# Fitting a nanobody to an acidic helical surface

A surface that mixes glutamates with leucines and phenylalanines poses a chemical problem: its nonpolar groups shed water readily, while its charged groups are costly to bury. This largely helical site, on a DUF2935 domain-containing protein from Bacillota, is such a surface. Every structure and binding verdict here comes from computation rather than experiment.

Target sequence: MLKEDYLRILSFITQEEIYSINPIYHHLLWLPDAAGHAGAISDSLDKIEKTLKEISNGFVETFDSMHIRATELYGYMRTGVMEFPALNRLNMDVEKEMTLFKGFLKELEELIKNKEVLGTLTPLFIDHMYREECYYLTKLSQVSGVTQPKCDPTKERNE

Starting nanobody (VHH): QVQLVESGGGLAKPGGSLRLSCVATGTIFKLLGAGWYRQAPGKDRELVAEISLSGSTDYADSVKGRFTISRDDAKNAVYLQMSDLKSEDTAVYYCNIGAIVRRGGTLRYGDYWGQGTRVTVSS

Co-folded model of the target and the binder:
């Protein structure tokens, strides 16, 4: 059974709820994943790549901070409040930071292809991360007021 | 903090040439990749040309052989030499630069866009 088949089944069971899913669930799922990707980049860079490691670690800190914000808002939401200005702010902050991270991934992919960075990173690994972050933003745009991203997470990798 | 100043657009005849310039100013530690995009009326913004830190270039099929992207890192500048202009090149051209910037005592990645410069090619 494909991932898409699972999502379709959920839609039949909770049809109206899946179209109105609160963005907080996307943040709780995908912010740890984004932090993990940024951390893996830092760990895979050679020790002499201090500038790129510093940038990557900055993304880790920001995504971890946003995940804490999401966790706190989720706790507050469990008391029955479904909409807050703070959630709207988190959505916009995630959109902004994730857009920056996607740009960084594209820059890093080019550096790797041109053999301008030392470490164990591959273009395939970076493209995988890019597609997942694009998917996150796409899902976020469907359930919040953030702009739909200009990427297609299902696009073929024929470059 | 970081500003991109685009120049060099204007009116050209078919077969003519223009040279676009994009100069980045501000708290830039290092330029990374850069590119030129364009948006014609009623169309989505599309990539025209891009150049990596090492000088490796890539072009849209519609401009290959006619446009040349270049960079001058000492001036924090990116250029687009446009030759053999065609009416289909009419658009607003935007500079895009990825850069490492100093923010709050740390180095961060930033992605910056110019405000656009209009190129009109009329027969």
């Amino acid at each position: 059974m494909l991932k898409e088949d699972y999502l379709r089944i959920l839609s039949f069971i909770t049809q109206e709820e899946i179209y109105s899913i609160n963005p907080i669930y996307h943040h709780l799922l995908w912010l740890p994943d984004a932090a993990g990707h940024a951390g893996a980049i830092s760990d895979s860079l050679d020790k002499i790549e201090k500038t790129l490691k510093e940038i990557s670690n900055g993304f880790v800190e920001t995504f971890d901070s946003m995940h804490i914000r999401a966790t706190e808002l989720y706790g507050y939401m469990r008391t029955g409040v479904m909409e807050f200005p703070a959630l709207n702010r988190l959505n916009m902050d995630v959109e902004k930071e994730m857009t920056l991270f996607k740009g960084f991934l594209k820059e890093l992919e080019e550096l790797i292809k041109n053999k301008e960075v030392l470490g164990t990173l591959t273009p395939l690994f970076i493209d995988h991360m890019y597609r997942e972050e694009c998917y996150y933003l796409t899902k976020l745009s469907q359930v919040s007021g953030v702009t739909q991203p200009k990427c297609d997470p299902t696009k073929e990798r024929n470059e | 903090q970081v500003q991109l100043v685009e120049s060099g657009g204007g009116l050209a005849k078919p077969g003519g040439s223009l040279r676009l310039s994009c100069v980045a100013t501000g708290t830039i530690f290092k330029l990374l990749g850069a590119g030129w995009y364009r948006q014609a009326p009623g169309k989505d913004r599309e990539l025209v040309a891009e150049i990596s830190l090492s000088g490796s270039t890539d072009y849209a099929d519609s401009v290959k052989g006619r446009f040349t992207i270049s960079r001058d890192d000492a001036k924090n500048a990116v250029y687009l030499q446009m030759s053999d202009l065609k009416s289909e090149d009419t658009a607003v051209y935007y500079c895009n630069i990825g850069a490492i910037v100093r923010r709050g005592g740390t180095l961060r990645y930033g992605d910056y866009w110019g405000q656009g410069t209009r190129v009109t090619v009329s027969s």

Numbering is sequential along each chain, not by an antibody scheme. All substitutions are in the binder, and each mutant is built on and compared with the running best.

## G98R and Y109F

Q: Is the G98R, Y109F mutant expected to keep, gain or lose binding?

A: Likely to gain binding. In the binder's CDR3 loop, G98 only grazes target E107, whereas R98 lies against it and forms a salt bridge. F109 keeps the tyrosine's contacts with target F59, L100, G103, F104 and E107. Charge pairing plausibly helps, as may removing a hydroxyl from a mostly nonpolar patch, but their effects cannot be separated. Both substitutions carry forward.

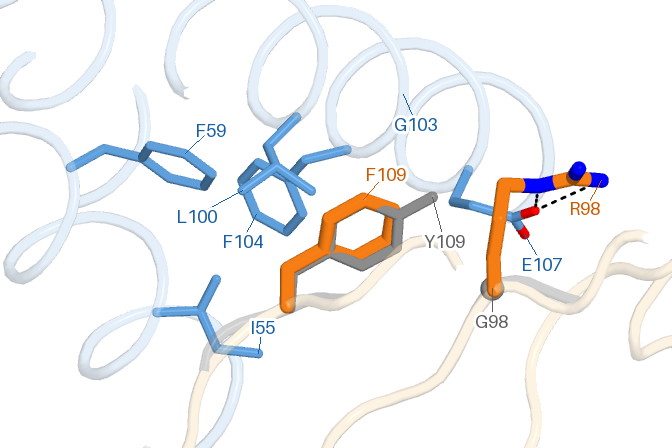
Y109F and G98R near target F59, F104 and E107, with old side chains gray, new ones orange and target residues blue. These views use one predicted model apiece and draw its polar contacts as dashes; the description keeps to bonds found in a majority of the models.

## L32S, F109Y and D111F

Q: Is predicted binding better after L32S, F109Y and D111F, or not?

A: Not. It is far worse. In CDR1, S32 trades leucine's packing against target E107 for a hydrogen bond, and Y109 bonds to that glutamate too. In CDR3, F111 settles against target T99 and L100. Binder S52 and S54 gain hydrogen bonds to target E110, but binder R98 loses its packing on target E107. The new polar contacts, which compete with water, may not repay the lost packing.

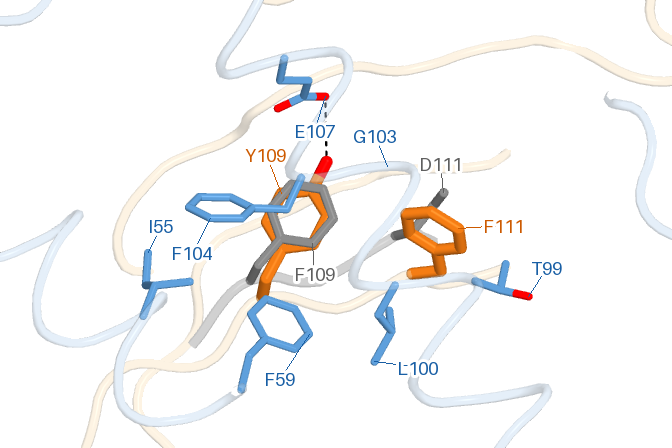
F109Y and D111F beside target T99, L100, F104 and E107.

## S54N, G105R and G110R

Q: Would swapping the running best for the S54N, G105R, G110R mutant improve our hit?

A: No, a large predicted setback. In CDR2, S54 hydrogen-bonds to target N114, while N54 merely rests against it. The new CDR3 arginines, R105 and R110, only brush target E54 and L100 respectively, as the glycines do. The lost bond or lost glycine flexibility could matter, though the contacts hardly explain so large a drop.

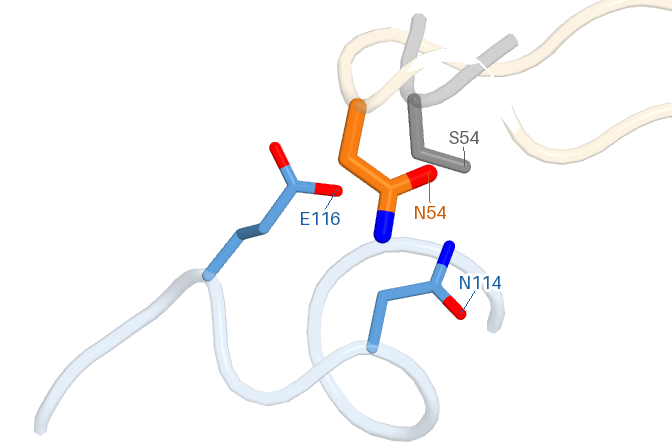
S54N beside target N114 and E116.

## L53Y, S54Y and G110Y

Q: Should we expect L53Y, S54Y and G110Y to keep, gain or lose binding?

A: Likely to lose binding. Y53 gives up leucine's faint contact with target L111 and E116. Y54 leans on target E116 in place of bonding to N114, and Y110 still only skims target L100. The rings seem to add bulk with little useful contact.

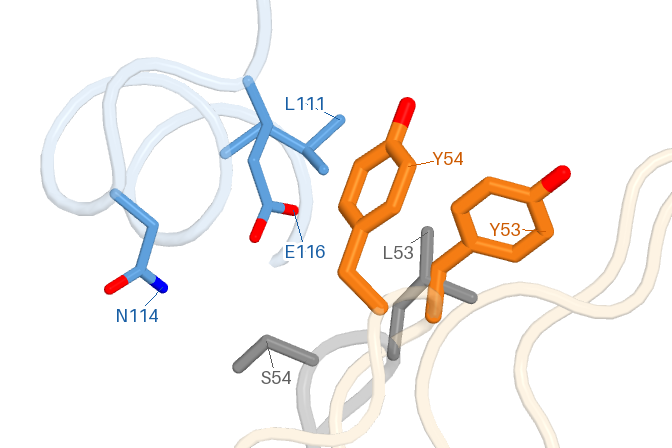
S54Y and L53Y near target L111, N114 and E116.

## G33L, L107P and F109Y

Q: Is modelled binding better after G33L, L107P and F109Y?

A: No, it is much worse. L33 in CDR1 loses glycine's backbone hydrogen bond to target E107. P107 in CDR3 touches target T51, E54 and I55 but loses the backbone bond to E54, consistent with proline's lack of an amide hydrogen. Y109 loses target F59, and binder R98 loses both its packing and its salt bridge with target E107. Several anchors fail together, so the blame cannot be assigned.

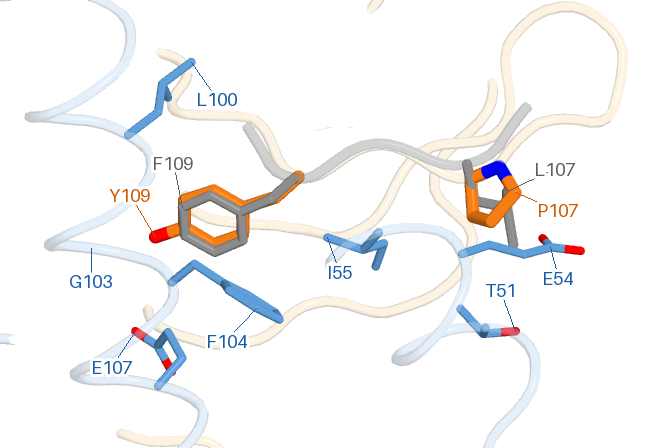
F109Y and L107P with target T51, E54, I55 and F104.

## L53P, T106R and F109Y

Q: Would adopting L53P, T106R and F109Y improve on the running best?

A: No, it is predicted to be a lateral change. R106 in CDR3 forms a salt bridge with target E61, where threonine only grazes target E54. P53 makes little contact, Y109 keeps phenylalanine's partners, and binder R98 loses its packing against target E107. Gain and loss may cancel. The running best stays.

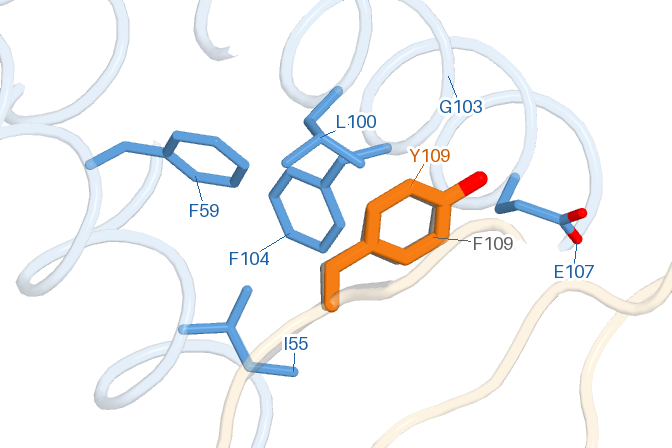
F109Y among target F59, L100, F104 and E107.

## R98S, I100L and R108N

Q: Is the R98S, I100L, R108N mutant expected to keep, gain or lose binding?

A: Likely to lose a great deal, and no reliable bound arrangement emerges. In the running best, binder R98 and R108 pair with target E107 and E97, while binder I100 sits against target T51 and I55. Removing both positive charges is a plausible cause, although the reshaped side chain at 100 may contribute.

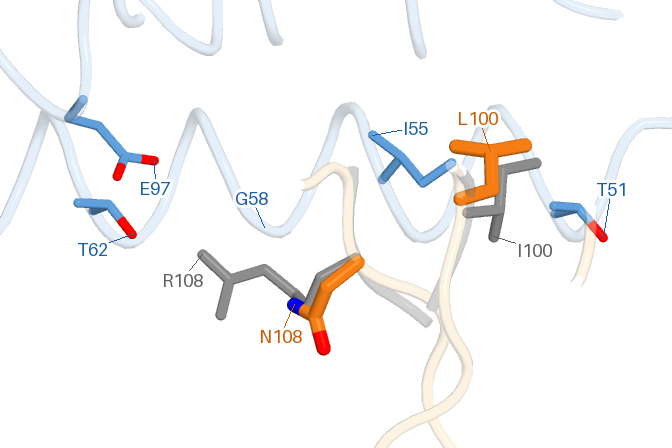
I100L and R108N with target T51, I55 and E97.

## I100V, R108Y and F109L

Q: Is predicted binding better after I100V, R108Y and F109L, or not?

A: Not. It is far worse, and the binder cannot be placed with confidence. Valine shortens the side chain that meets target T51 and I55, tyrosine removes the charge paired with target E97, and leucine replaces the ring lying against target F59 and F104. Poorer nonpolar filling may compound the lost charge.

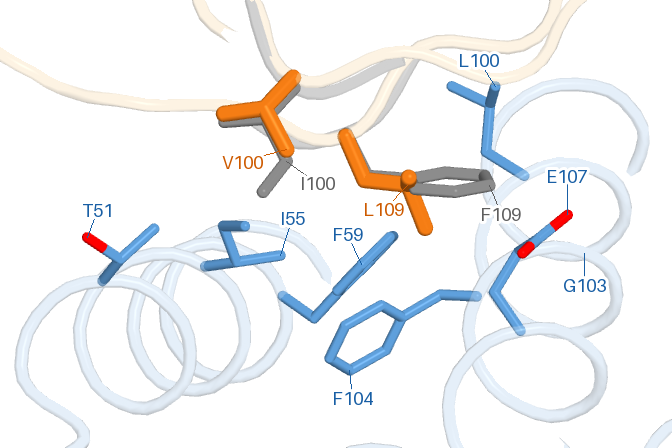
F109L and I100V, laid onto the earlier design's pose, near target T51, I55, F59 and F104.

## G33D, G105I and L107F

Q: Would switching to the G33D, G105I, L107F mutant improve our hit?

A: No, a severe predicted setback, with no trustworthy pose. Binder G33 bonds to target E107, so aspartate there would probably crowd like charges together. I105 may restrict CDR3, and F107 replaces a leucine that contacts target T51 and E54. Their separate effects are unknown.

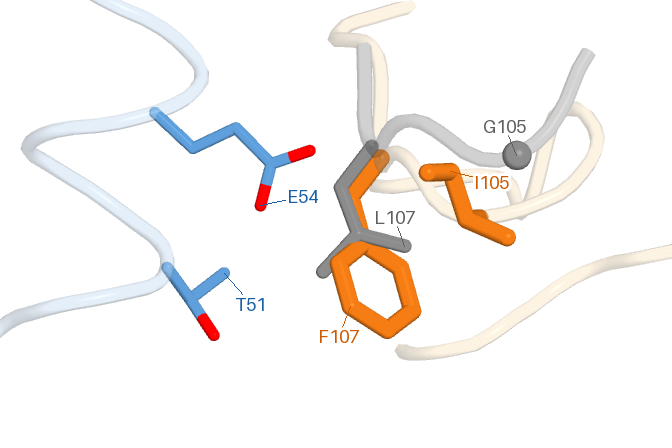
L107F and G105I, laid onto the earlier design's pose, beside target T51 and E54.

## G33P, R98A and D111E

Q: Should G33P, R98A and D111E keep, gain or lose binding?

A: Likely to lose binding heavily, and the mutant's placement is uncertain. Proline constrains the backbone that bonds to target E107, while alanine removes the charge paired with that same glutamate. D111E lengthens a residue that scarcely reaches target L100. Disruption around target E107 is a reasonable guess.

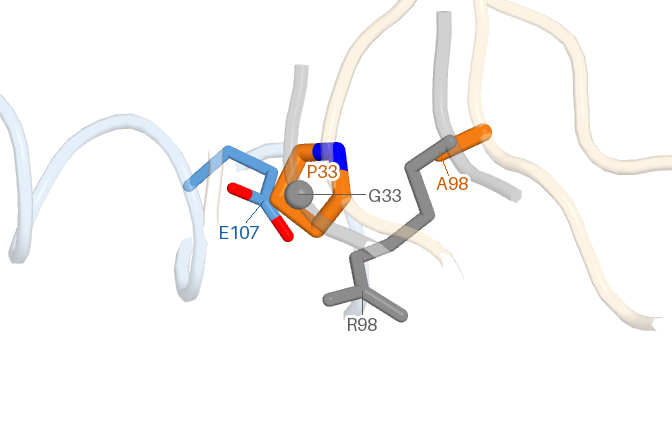
G33P and R98A beside target E107.

## L53A, S56R and T106R

Q: Is computed binding better after L53A, S56R and T106R?

A: Better, yes. R56 in CDR2 forms a salt bridge with target E110, where serine has no lasting contact, and R106 again pairs with target E61. A53 gives up only glancing contacts with target L111 and E116. Long, positive side chains appear to suit these glutamates, though neither arginine is tested alone. All three substitutions join the running best.

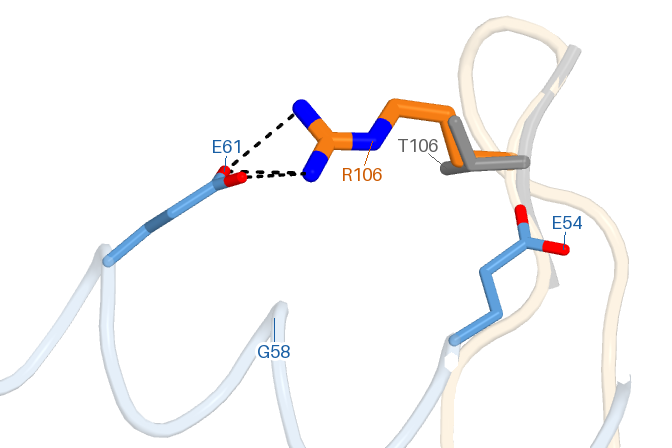
T106R near target E54, G58 and E61.

## F29L, L32Y and G33R

Q: Would replacing the running best with the F29L, L32Y, G33R mutant be an improvement?

A: No, a large setback in the prediction, and the pose shifts. L29 loses a faint contact with target T51, Y32 moves from target E107 to L111, and R33 loses the backbone bond to target E107. Binder R102 and R106 pick up target E54 and G58 respectively, but CDR2 loses contacts with target E110 and N114, including the salt bridge from R56. Extra bulk in CDR1 may push the binder out of place.

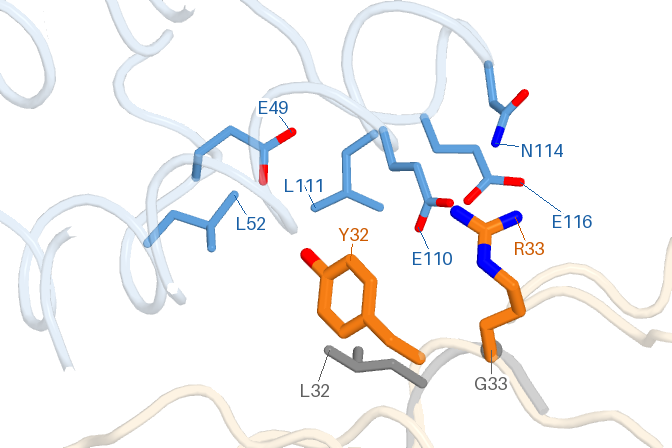
G33R and L32Y near target E110, L111, N114 and E116, with the old binder laid onto the new pose.

## L32F, R98G and F109Y

Q: Is the L32F, R98G, F109Y mutant expected to keep, gain or lose binding?

A: Likely to lose binding. F32 meets target E107 as leucine does, but G98 surrenders arginine's packing and salt bridge there, and Y109 loses target F59. Undoing the first mutant's substitutions supports their joint value without separating them.

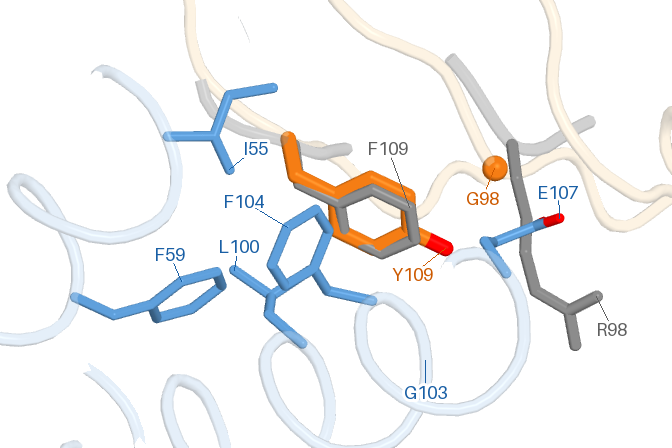
F109Y and R98G with target F59, F104 and E107.

## F29K, L32F and T57A

Q: Is predicted binding better after F29K, L32F and T57A, or not?

A: Not better; about the same. K29 stays marginal to target T51, and binder position 57 remains out of steady contact. F32 keeps target E107 and adds L111. This apparent tolerance of F32 suggests that the previous loss comes from binder position 98, 109 or both. Nothing carries forward.

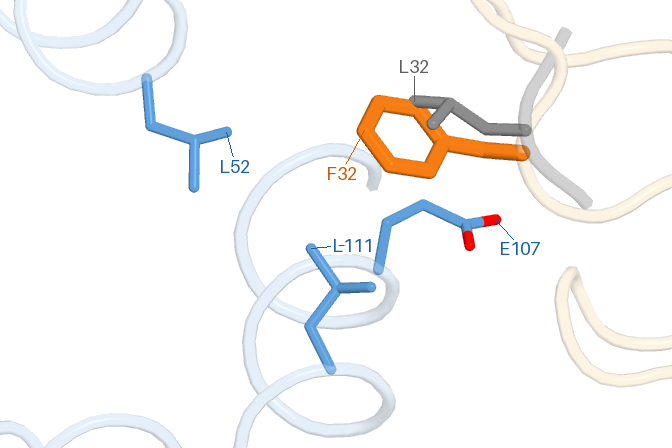
L32F beside target L52, E107 and L111.

## L32W, G33N and R56K

Q: Would taking L32W, G33N and R56K improve our hit?

A: No, a major predicted setback, with no dependable pose. W32 and N33 enlarge neighbouring residues that face target E107, so crowding is plausible. K56 keeps the positive charge that pairs with target E110, though with shorter reach.

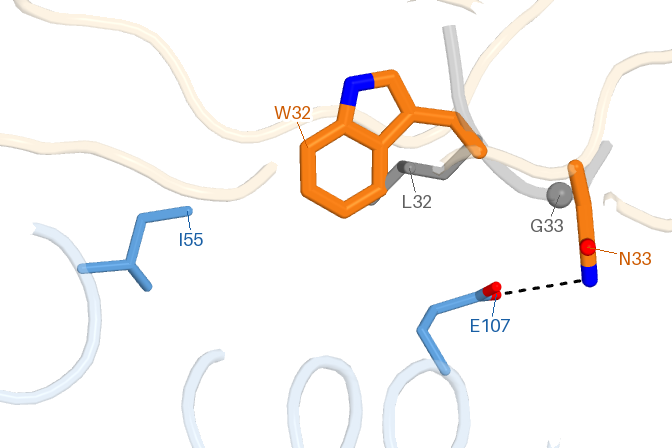
L32W and G33N near target I55 and E107.

## I28V, S52H and L107F

Q: Should we expect I28V, S52H and L107F to keep, gain or lose binding?

A: Likely to gain binding, and all three carry forward. Their partners are unchanged: V28 has no steady contact, H52 rests on target E110, and F107 lies against target T51 and E54, keeping the backbone bond to E54. Elsewhere, binder A53 gains a backbone bond to target E107 and packing against L111.

Against that, binder G33 and S54 lose their bonds to target E107 and N114, binder F109 leaves target E107, and binder E50 brings a like charge near it. The larger side chains may fit more snugly, but these mixed changes do not clearly explain the gain. L107F also appears with G33D and G105I, so those companions now look the likelier cause of that loss.

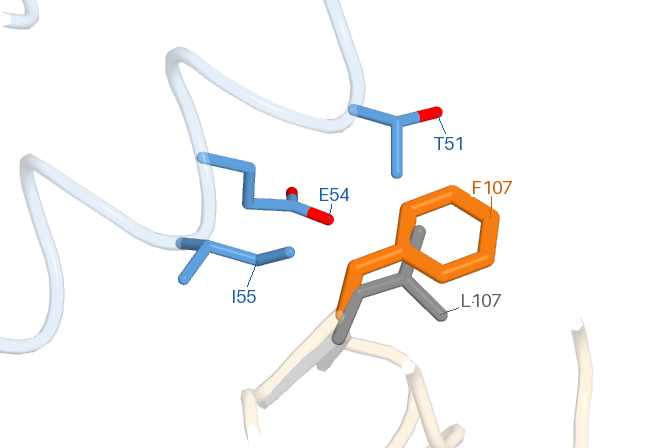
L107F against target T51, E54 and I55.

## The overall best design

The best design carries I28V, S52H, L53A, S56R, G98R, T106R, L107F and Y109F. It is predicted to bind far better than the start, with a confidently modelled interface.

Its sequence: QVQLVESGGGLAKPGGSLRLSCVATGTVFKLLGAGWYRQAPGKDRELVAEIHASGRTDYADSVKGRFTISRDDAKNAVYLQMSDLKSEDTAVYYCNIRAIVRRGGRFRFGDYWGQGTRVTVSS

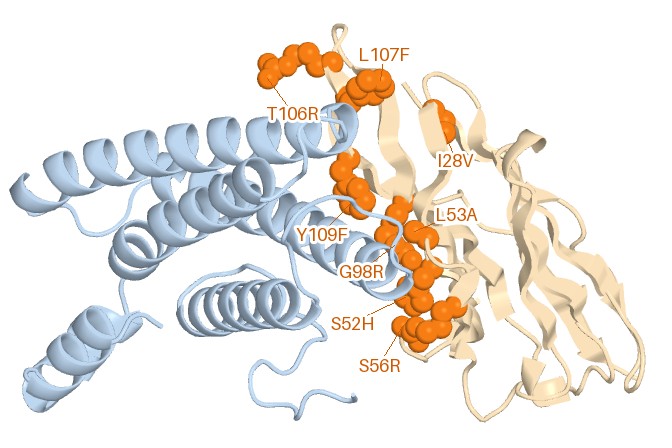
The whole final complex, with the target pale blue, the binder pale orange and side chains that differ from the start as orange spheres.

## What this target wants from a binder

The predictions favor nonpolar CDR3 contacts flanked by well-placed positive charges. Binder F109 covers target F59, L100, G103 and F104, and binder I100 meets target T51 and I55. Binder position 107 suits phenylalanine or leucine, with a backbone free to bond to target E54.

Arginines at binder positions 98, 56 and 106 pair with target E107, E110 and E61 respectively. In CDR2, H52 and the small A53 and S54 fit along target E107, E110, L111 and N114, while position 32 in CDR1 accepts leucine or phenylalanine.

The predictions disfavor removing binder R98 or R108, placing proline at 107, and adding arginines that find no partner. Every mutant replacing binder G33 fares far worse, perhaps for lack of room or flexibility, since the best design does without its hydrogen bond. Each of these lessons is an inference from substitutions made in combination.